The target is an Imm33 domain-containing immunity protein from Actinomycetes, possibly a single domain of it, and the starting design is a 90-residue helical minibinder.

Target sequence: MWFGDLAKAAIVSARVARDGVPAGWLYREDPDHDGDSGWRVFAGDESQEYVDDSANAAVVPLRDLIKAEPALEELFEAPSGSAFERGADGFVKAER

Starting design: MSAREAARNGRRGEMNKETKIELLSANLELYLEEIRRGEWEEVRRHVPADIARLRRKLEREKDPDRRRFLRRAIEAIARAYREKAAAEAQ

Co-folded model of the target and the binder:
Amino acid sequence: MWFGDLAKAAIVSARVARDGVPAGWLYREDPDHDGDSGWRVFAGDESQEYVDDSANAAVVPLRDLIKAEPALEELFEAPSGSAFERGADGFVKAER
Amino acid sequence: MSAREAARNGRRGEMNKETKIELLSANLELYLEEIRRGEWEEVRRHVPADIARLRRKLEREKDPDRRRFLRRAIEAIARAYREKAAAEAQ
Repeated sequence: MWFGDLAKAAIVSARVARDGVPAGWLYREDPDHDGDSGWRVFAGDESQEYVDDSANAAVVPLRDLIKAEPALEELFEAPSGSAFERGADGFVKAER
Repeated sequence: MSAREAARNGRRGEMNKETKIELLSANLELYLEEIRRGEWEEVRRHVPADIARLRRKLEREKDPDRRRFLRRAIEAIARAYREKAAAEAQ
């Protein structure tokens, strides 16, 4: 199975990838190539300045994000253009 | 203004173009490595379609920096595919 969806990578804020903050805001853009899932994943507390520095992000396979938080697997099935925000009782669909 | 509030106002964690291109370039390198180590039947089945998709994306892209990234990506992917095909023919 070539590049199962979970082998594709997301661009992930270092708040989530390195600092251990749970994902709180994520959206899917059109993938730029087969290795890109299109997912962009953030804690939600980042300043714009933080977001605009590539040192503050990482490329992370979806399977690794799911390992850290299994609830994300279902969200990653959503099509390009989808967005989700963490609410009090789990993720809710949001507008981008 | 908090990061959450700024994100809601239409830039919700949106990276600037330069930062996104840098991260997509890093991701491209991972993809190229998967082509090199992948099973030829799988590479042959998927990579030509991916190249075609990227060419269509390039046709629609108007931003010069994103166009340049797409051209480089298509060239790199096509090169990796040709090298893979040549190795499998031996």

All structures and binding changes described here are computed predictions, not experimental observations.

The binder's second helix lies across the target's strand residues Ile11, Ala57 and Val59. The loop before it makes backbone hydrogen bonds to target Trp25, Tyr27, Gln48 and Asp52. The third helix meets target Trp2 and the loop containing Asp32, His33 and Asp34, while the first forms salt bridges to target Glu85. Each step tests a binder substitution against the current lead, the best design so far.

Step 1. Binder Asp50, in the third helix, touches target His33 and Asp34 and hydrogen-bonds to the latter's backbone. Is Asp50Asn predicted to give the target a stronger partner?

Prediction: Yes, a stronger partner, and it becomes the current lead. Asn50 still rests against target Asp34, and binder Leu24 and Arg66 gain bonds to the same loop. The neutral amide probably helps by removing repulsion between neighboring carboxylates while keeping a similar shape.

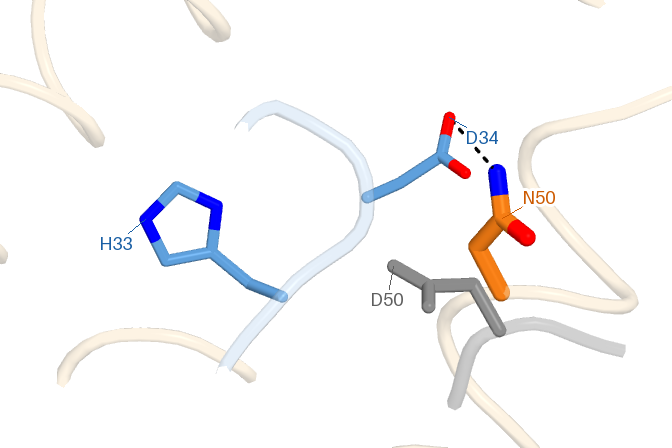
Asp50Asn beside target His33 and Asp34, with the old side chain gray, the new one orange and target residues blue. Here and below, any dashes link polar atoms that lie close in one sampled model; the description keeps to bonds found in a majority of the models.

Step 2. Binder Arg4, in the first helix, initially paired with target Glu85 but has no lasting contact in the current lead. With Arg4Glu, should the binder become less sticky toward the target?

Prediction: No, it is modelled as stickier, and the substitution is carried forward. Glu4 makes no lasting contact either, so the contacts do not explain the gain.

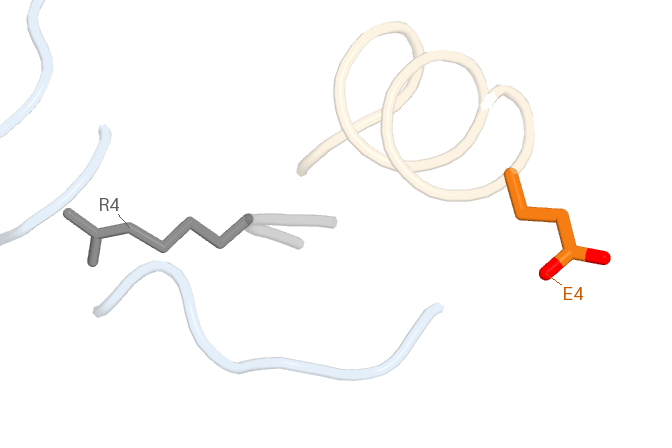
Arg4Glu, with the old binder laid onto the new pose and no target residue near enough to draw.

Step 3. Binder Tyr31, in the second helix, lies against target Asp34 and Gly35. Does Tyr31Leu reduce the computed affinity?

Prediction: No, affinity seems steady, and Tyr31 stays. Leucine touches target Trp2, Phe3 and His33 instead, apparently trading one set of contacts for another of similar value.

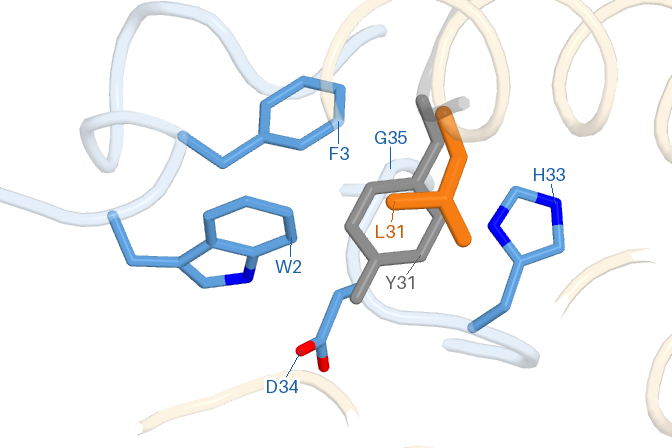
Tyr31Leu with target Trp2, Phe3, His33, Asp34 and Gly35.

Step 4. Binder Gly38, in the loop after the second helix, has no regular contact with the target. Is Gly38Pro expected to be a help, a hindrance, or neither?

Prediction: Neither, really, so it is set aside. Proline also stays clear of the target. Binder Trp40 now reaches target Phe3 and Ala7, without evident benefit.

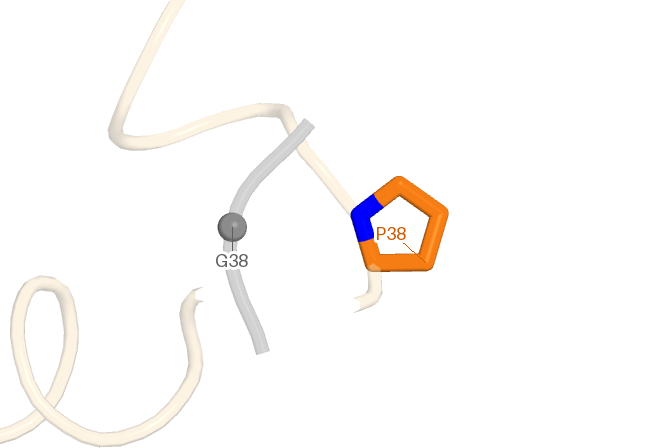
Gly38Pro, with the old binder overlaid on the new pose and no target residue within drawing range.

Step 5. Binder Asn27, midway along the second helix, touches target His33, Asp36 and Val59 and hydrogen-bonds to the backbone of Gly35. What is the expected effect of Asn27Leu?

Prediction: It is expected to enhance binding, and it joins the current lead. Leucine gives up the hydrogen bond but reaches target Ala9 and Ile11 while keeping Asp36 and Val59. A medium-sized aliphatic side chain probably fits this largely nonpolar patch better than an amide. Binder Ala26, Leu28 and Lys57 also gain contacts.

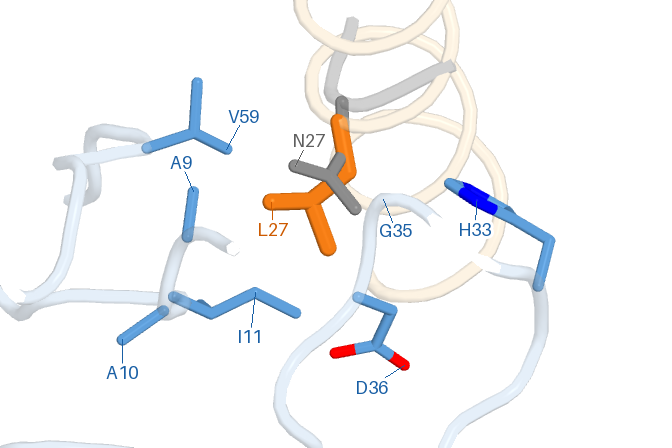
Asn27Leu among target Ala9, Ala10, Ile11, His33, Gly35, Asp36 and Val59.

Step 6. Binder Leu70, in the fourth helix, only grazes target Asp32. Is Leu70Gln predicted to make a stronger partner?

Prediction: No, an equivalent one, and Leu70 remains. Glutamine makes no lasting contact, and binder Lys57 loses its hydrogen bond to the backbone of target Asp32. Position 70 seems too peripheral to matter much.

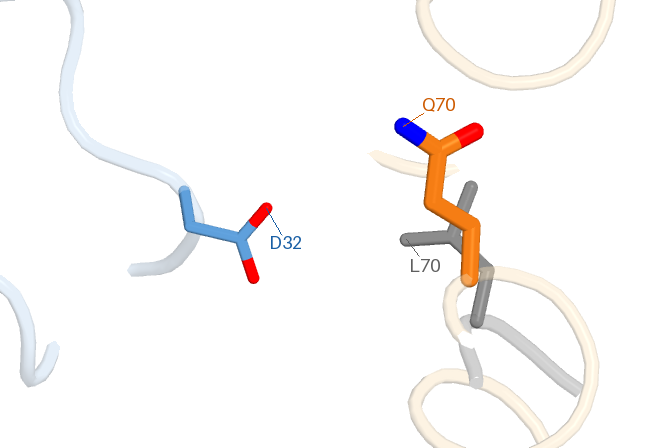
Leu70Gln near target Asp32.

Step 7. Binder Leu30, in the second helix, rests on target Val59. Should Leu30Tyr make the binder less sticky?

Prediction: No, it is modelled as equally sticky and is not kept. Tyrosine retains target Val59, adds Ala9 and Pro61, and hydrogen-bonds to the backbone of Ala7. Losses elsewhere, including binder Leu24's bond to target His33, may offset these additions.

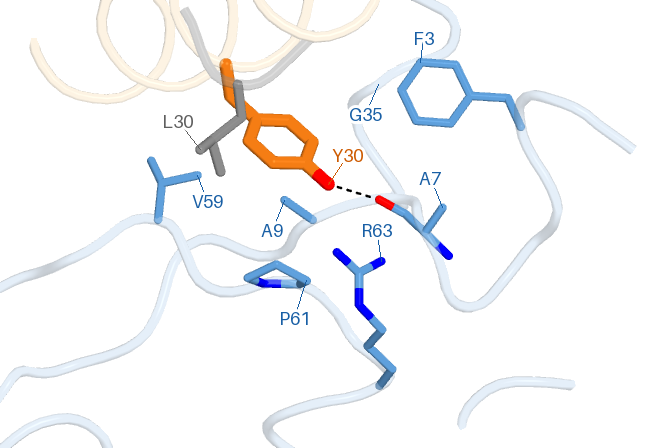
Leu30Tyr with target Phe3, Ala7, Ala9, Gly35, Val59, Pro61 and Arg63.

Step 8. Binder Glu22, early in the second helix, touches and hydrogen-bonds to target Ser54. Does Glu22Asp lower the computed affinity?

Prediction: No, affinity seems unchanged, and Glu22 stays. Aspartate makes the same contacts, suggesting that either length of acidic side chain can reach the serine.

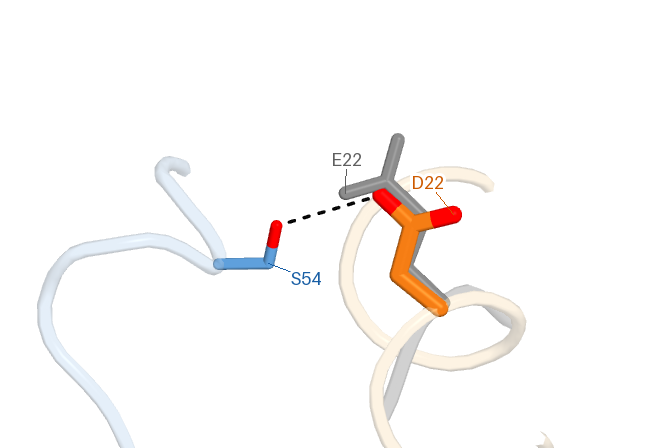
Glu22Asp beside target Ser54.

Step 9. Binder Leu27 sits against target Ala9, Ile11, Asp36 and Val59. What is the predicted verdict on Leu27Phe: help, hindrance, or neither?

Prediction: A major hindrance, so Leu27 is retained. Phenylalanine adds target His33 and Gly35, but the binder shifts. Its Gly13 and Asn16 lose their backbone bonds to target Tyr27 and Asp52, although other bonds form nearby. The patch that suits leucine probably cannot take a bulky ring without displacing the binder.

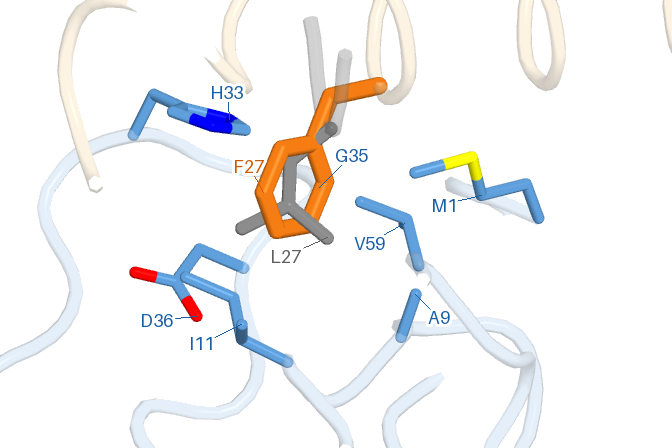
Leu27Phe among target Met1, Ala9, Ile11, His33, Gly35, Asp36 and Val59.

Step 10. Binder Glu34, late in the second helix, touches target Met1. What effect is expected from Glu34Phe?

Prediction: It is expected to diminish binding and is dropped. The ring merely brushes target Ala7, and binder Leu30 loses contact with target Val59. Phenylalanine seems to find no pocket at this edge to repay the lost contacts.

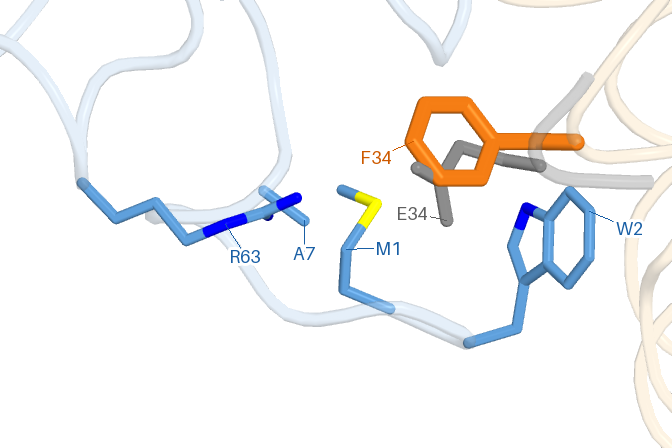
Glu34Phe with target Met1, Trp2, Ala7 and Arg63.

Step 11. Binder Gly38 still makes no regular contact from its loop. Is Gly38Asp predicted to give the target a stronger partner?

Prediction: No, a comparable one, so glycine stays. Aspartate reaches target Trp2 and Phe3, but a carboxylate probably gains little against aromatic rings. Together with the proline result, this suggests a tolerant position.

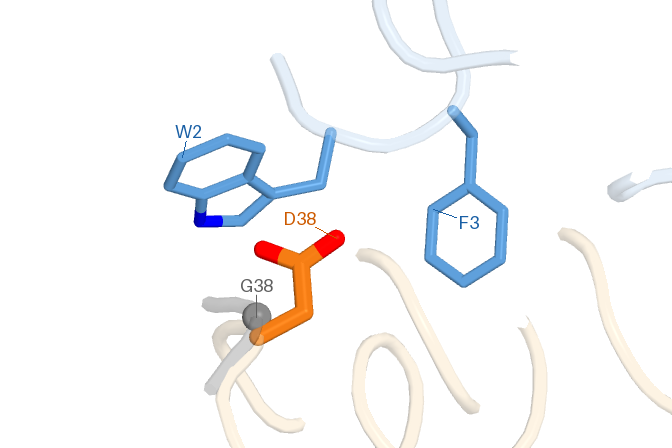
Gly38Asp near target Trp2 and Phe3.

Step 12. Binder Ala26, in the second helix, touches target Val59. With Ala26Ser, should the binder lose stickiness?

Prediction: No, it is modelled as just as sticky, and Ala26 remains. Serine keeps the contact, probably because it is nearly as small, and its hydroxyl finds no partner on the target.

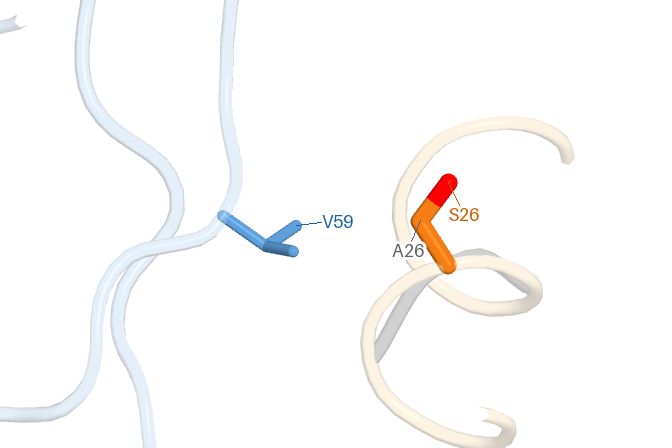
Ala26Ser beside target Val59.

Step 13. Binder Leu28, in the second helix, has a backbone hydrogen bond to target His33. Does Leu28Phe reduce the computed affinity?

Prediction: Yes, affinity seems to fall sharply, and Leu28 is kept. Phenylalanine preserves the bond and presses against the histidine. However, binder Asn50, Leu54 and Lys57 lose interactions with target Asp34, His33 and Pro31, respectively. The ring probably crowds the third helix's hold on this loop.

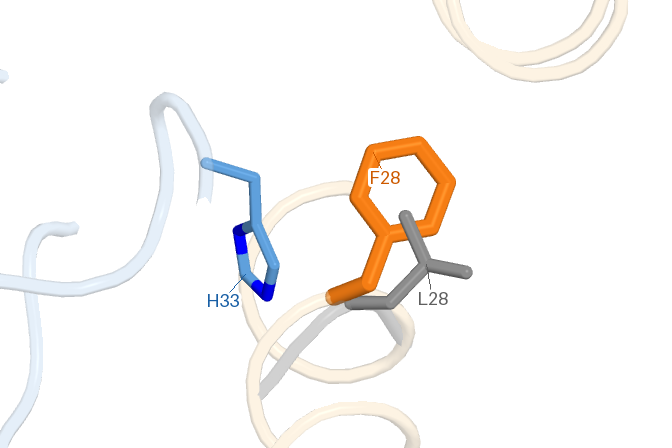
Leu28Phe against target His33.

Step 14. Binder Asn16, in the loop before the second helix, lies against target Asp52 and makes a backbone hydrogen bond to it. Is Asn16Ser expected to help, hinder, or do neither?

Prediction: It hinders, and is not adopted. The backbone bond survives, but the close fit against target Asp52 goes, as does binder Leu28's bond to target His33. Serine may be too short to fill asparagine's place.

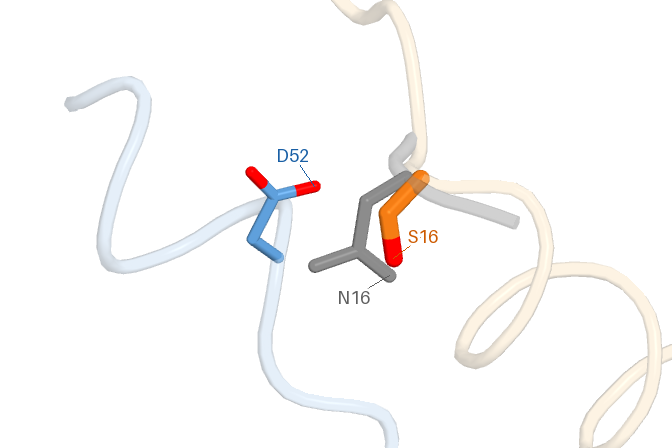
Asn16Ser beside target Asp52.

Step 15. Binder Lys57, in the third helix, hydrogen-bonds to the backbone of target Pro31 and Asp32. What is the expected effect of Lys57Arg?

Prediction: It is expected to weaken binding, so Lys57 stays. Arginine touches and bonds to target Asp32 but loses Pro31. The charge is the same, so lysine's compact tip probably suits these backbone carbonyls better than a broad, flat guanidinium group.

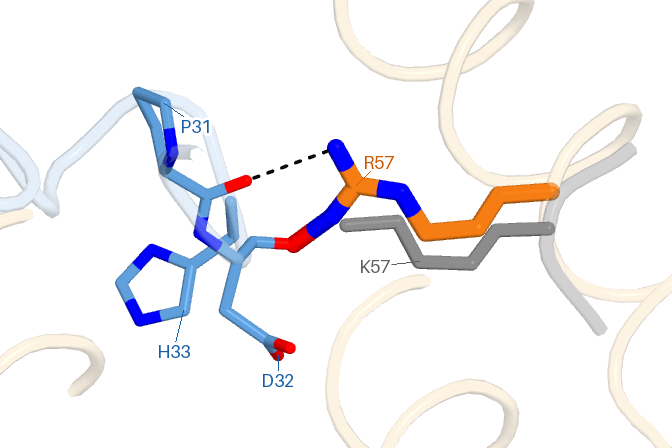
Lys57Arg with target Pro31, Asp32 and His33.

Step 16. Binder Arg53, in the third helix, forms a salt bridge with target Asp34. Is Arg53Gln predicted to make a stronger partner?

Prediction: No, an equivalent one, and Arg53 remains. The bridge disappears, and binder Asn50 moves its hydrogen bond to the backbone of target Asp34. The bridge may contribute little, as is common for ion pairs exposed to water.

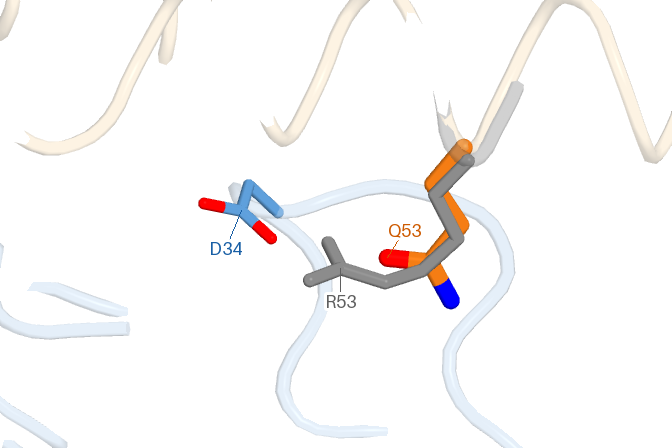
Arg53Gln near target Asp34.

The best design overall is Arg4Glu/Asn27Leu/Asp50Asn. It is predicted to bind far better than the start, with a confidently modelled interface.

Final design: MSAEEAARNGRRGEMNKETKIELLSALLELYLEEIRRGEWEEVRRHVPANIARLRRKLEREKDPDRRRFLRRAIEAIARAYREKAAAEAQ

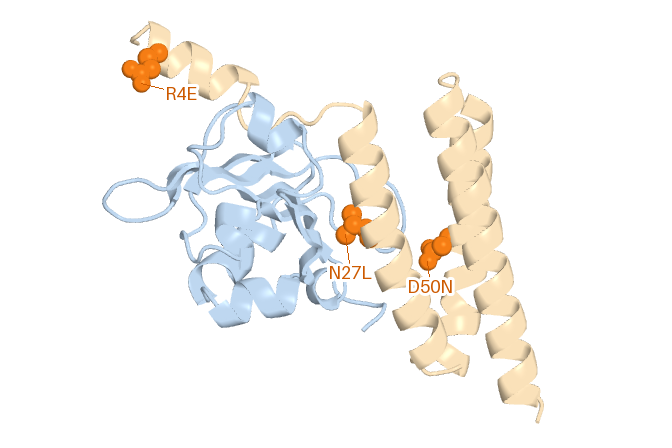
The final complex, with the target pale blue, the binder pale orange and the side chains that differ from the start as orange spheres.

The predictions favor a medium-sized aliphatic side chain at binder position 27, where leucine covers target Ala9, Ile11 and Val59. Binder Met15 and Leu23 extend this nonpolar contact, though neither was varied. Around the target's loop from Pro31 to Asp34, they favor a neutral amide at binder position 50, lysine at 57 and leucine at 28. They also prefer asparagine to serine at binder position 16, against target Asp52, and glutamate to arginine at 4, for reasons that remain unclear.

Binder positions 22, 26, 30, 31, 38, 53 and 70 tolerate the substitutions tried, without predicted gain. The predictions argue against a negative charge at binder position 50, beside target Asp34, and against phenylalanine at 34 or, above all, at 27 and 28, where extra local contact comes at the expense of interactions elsewhere.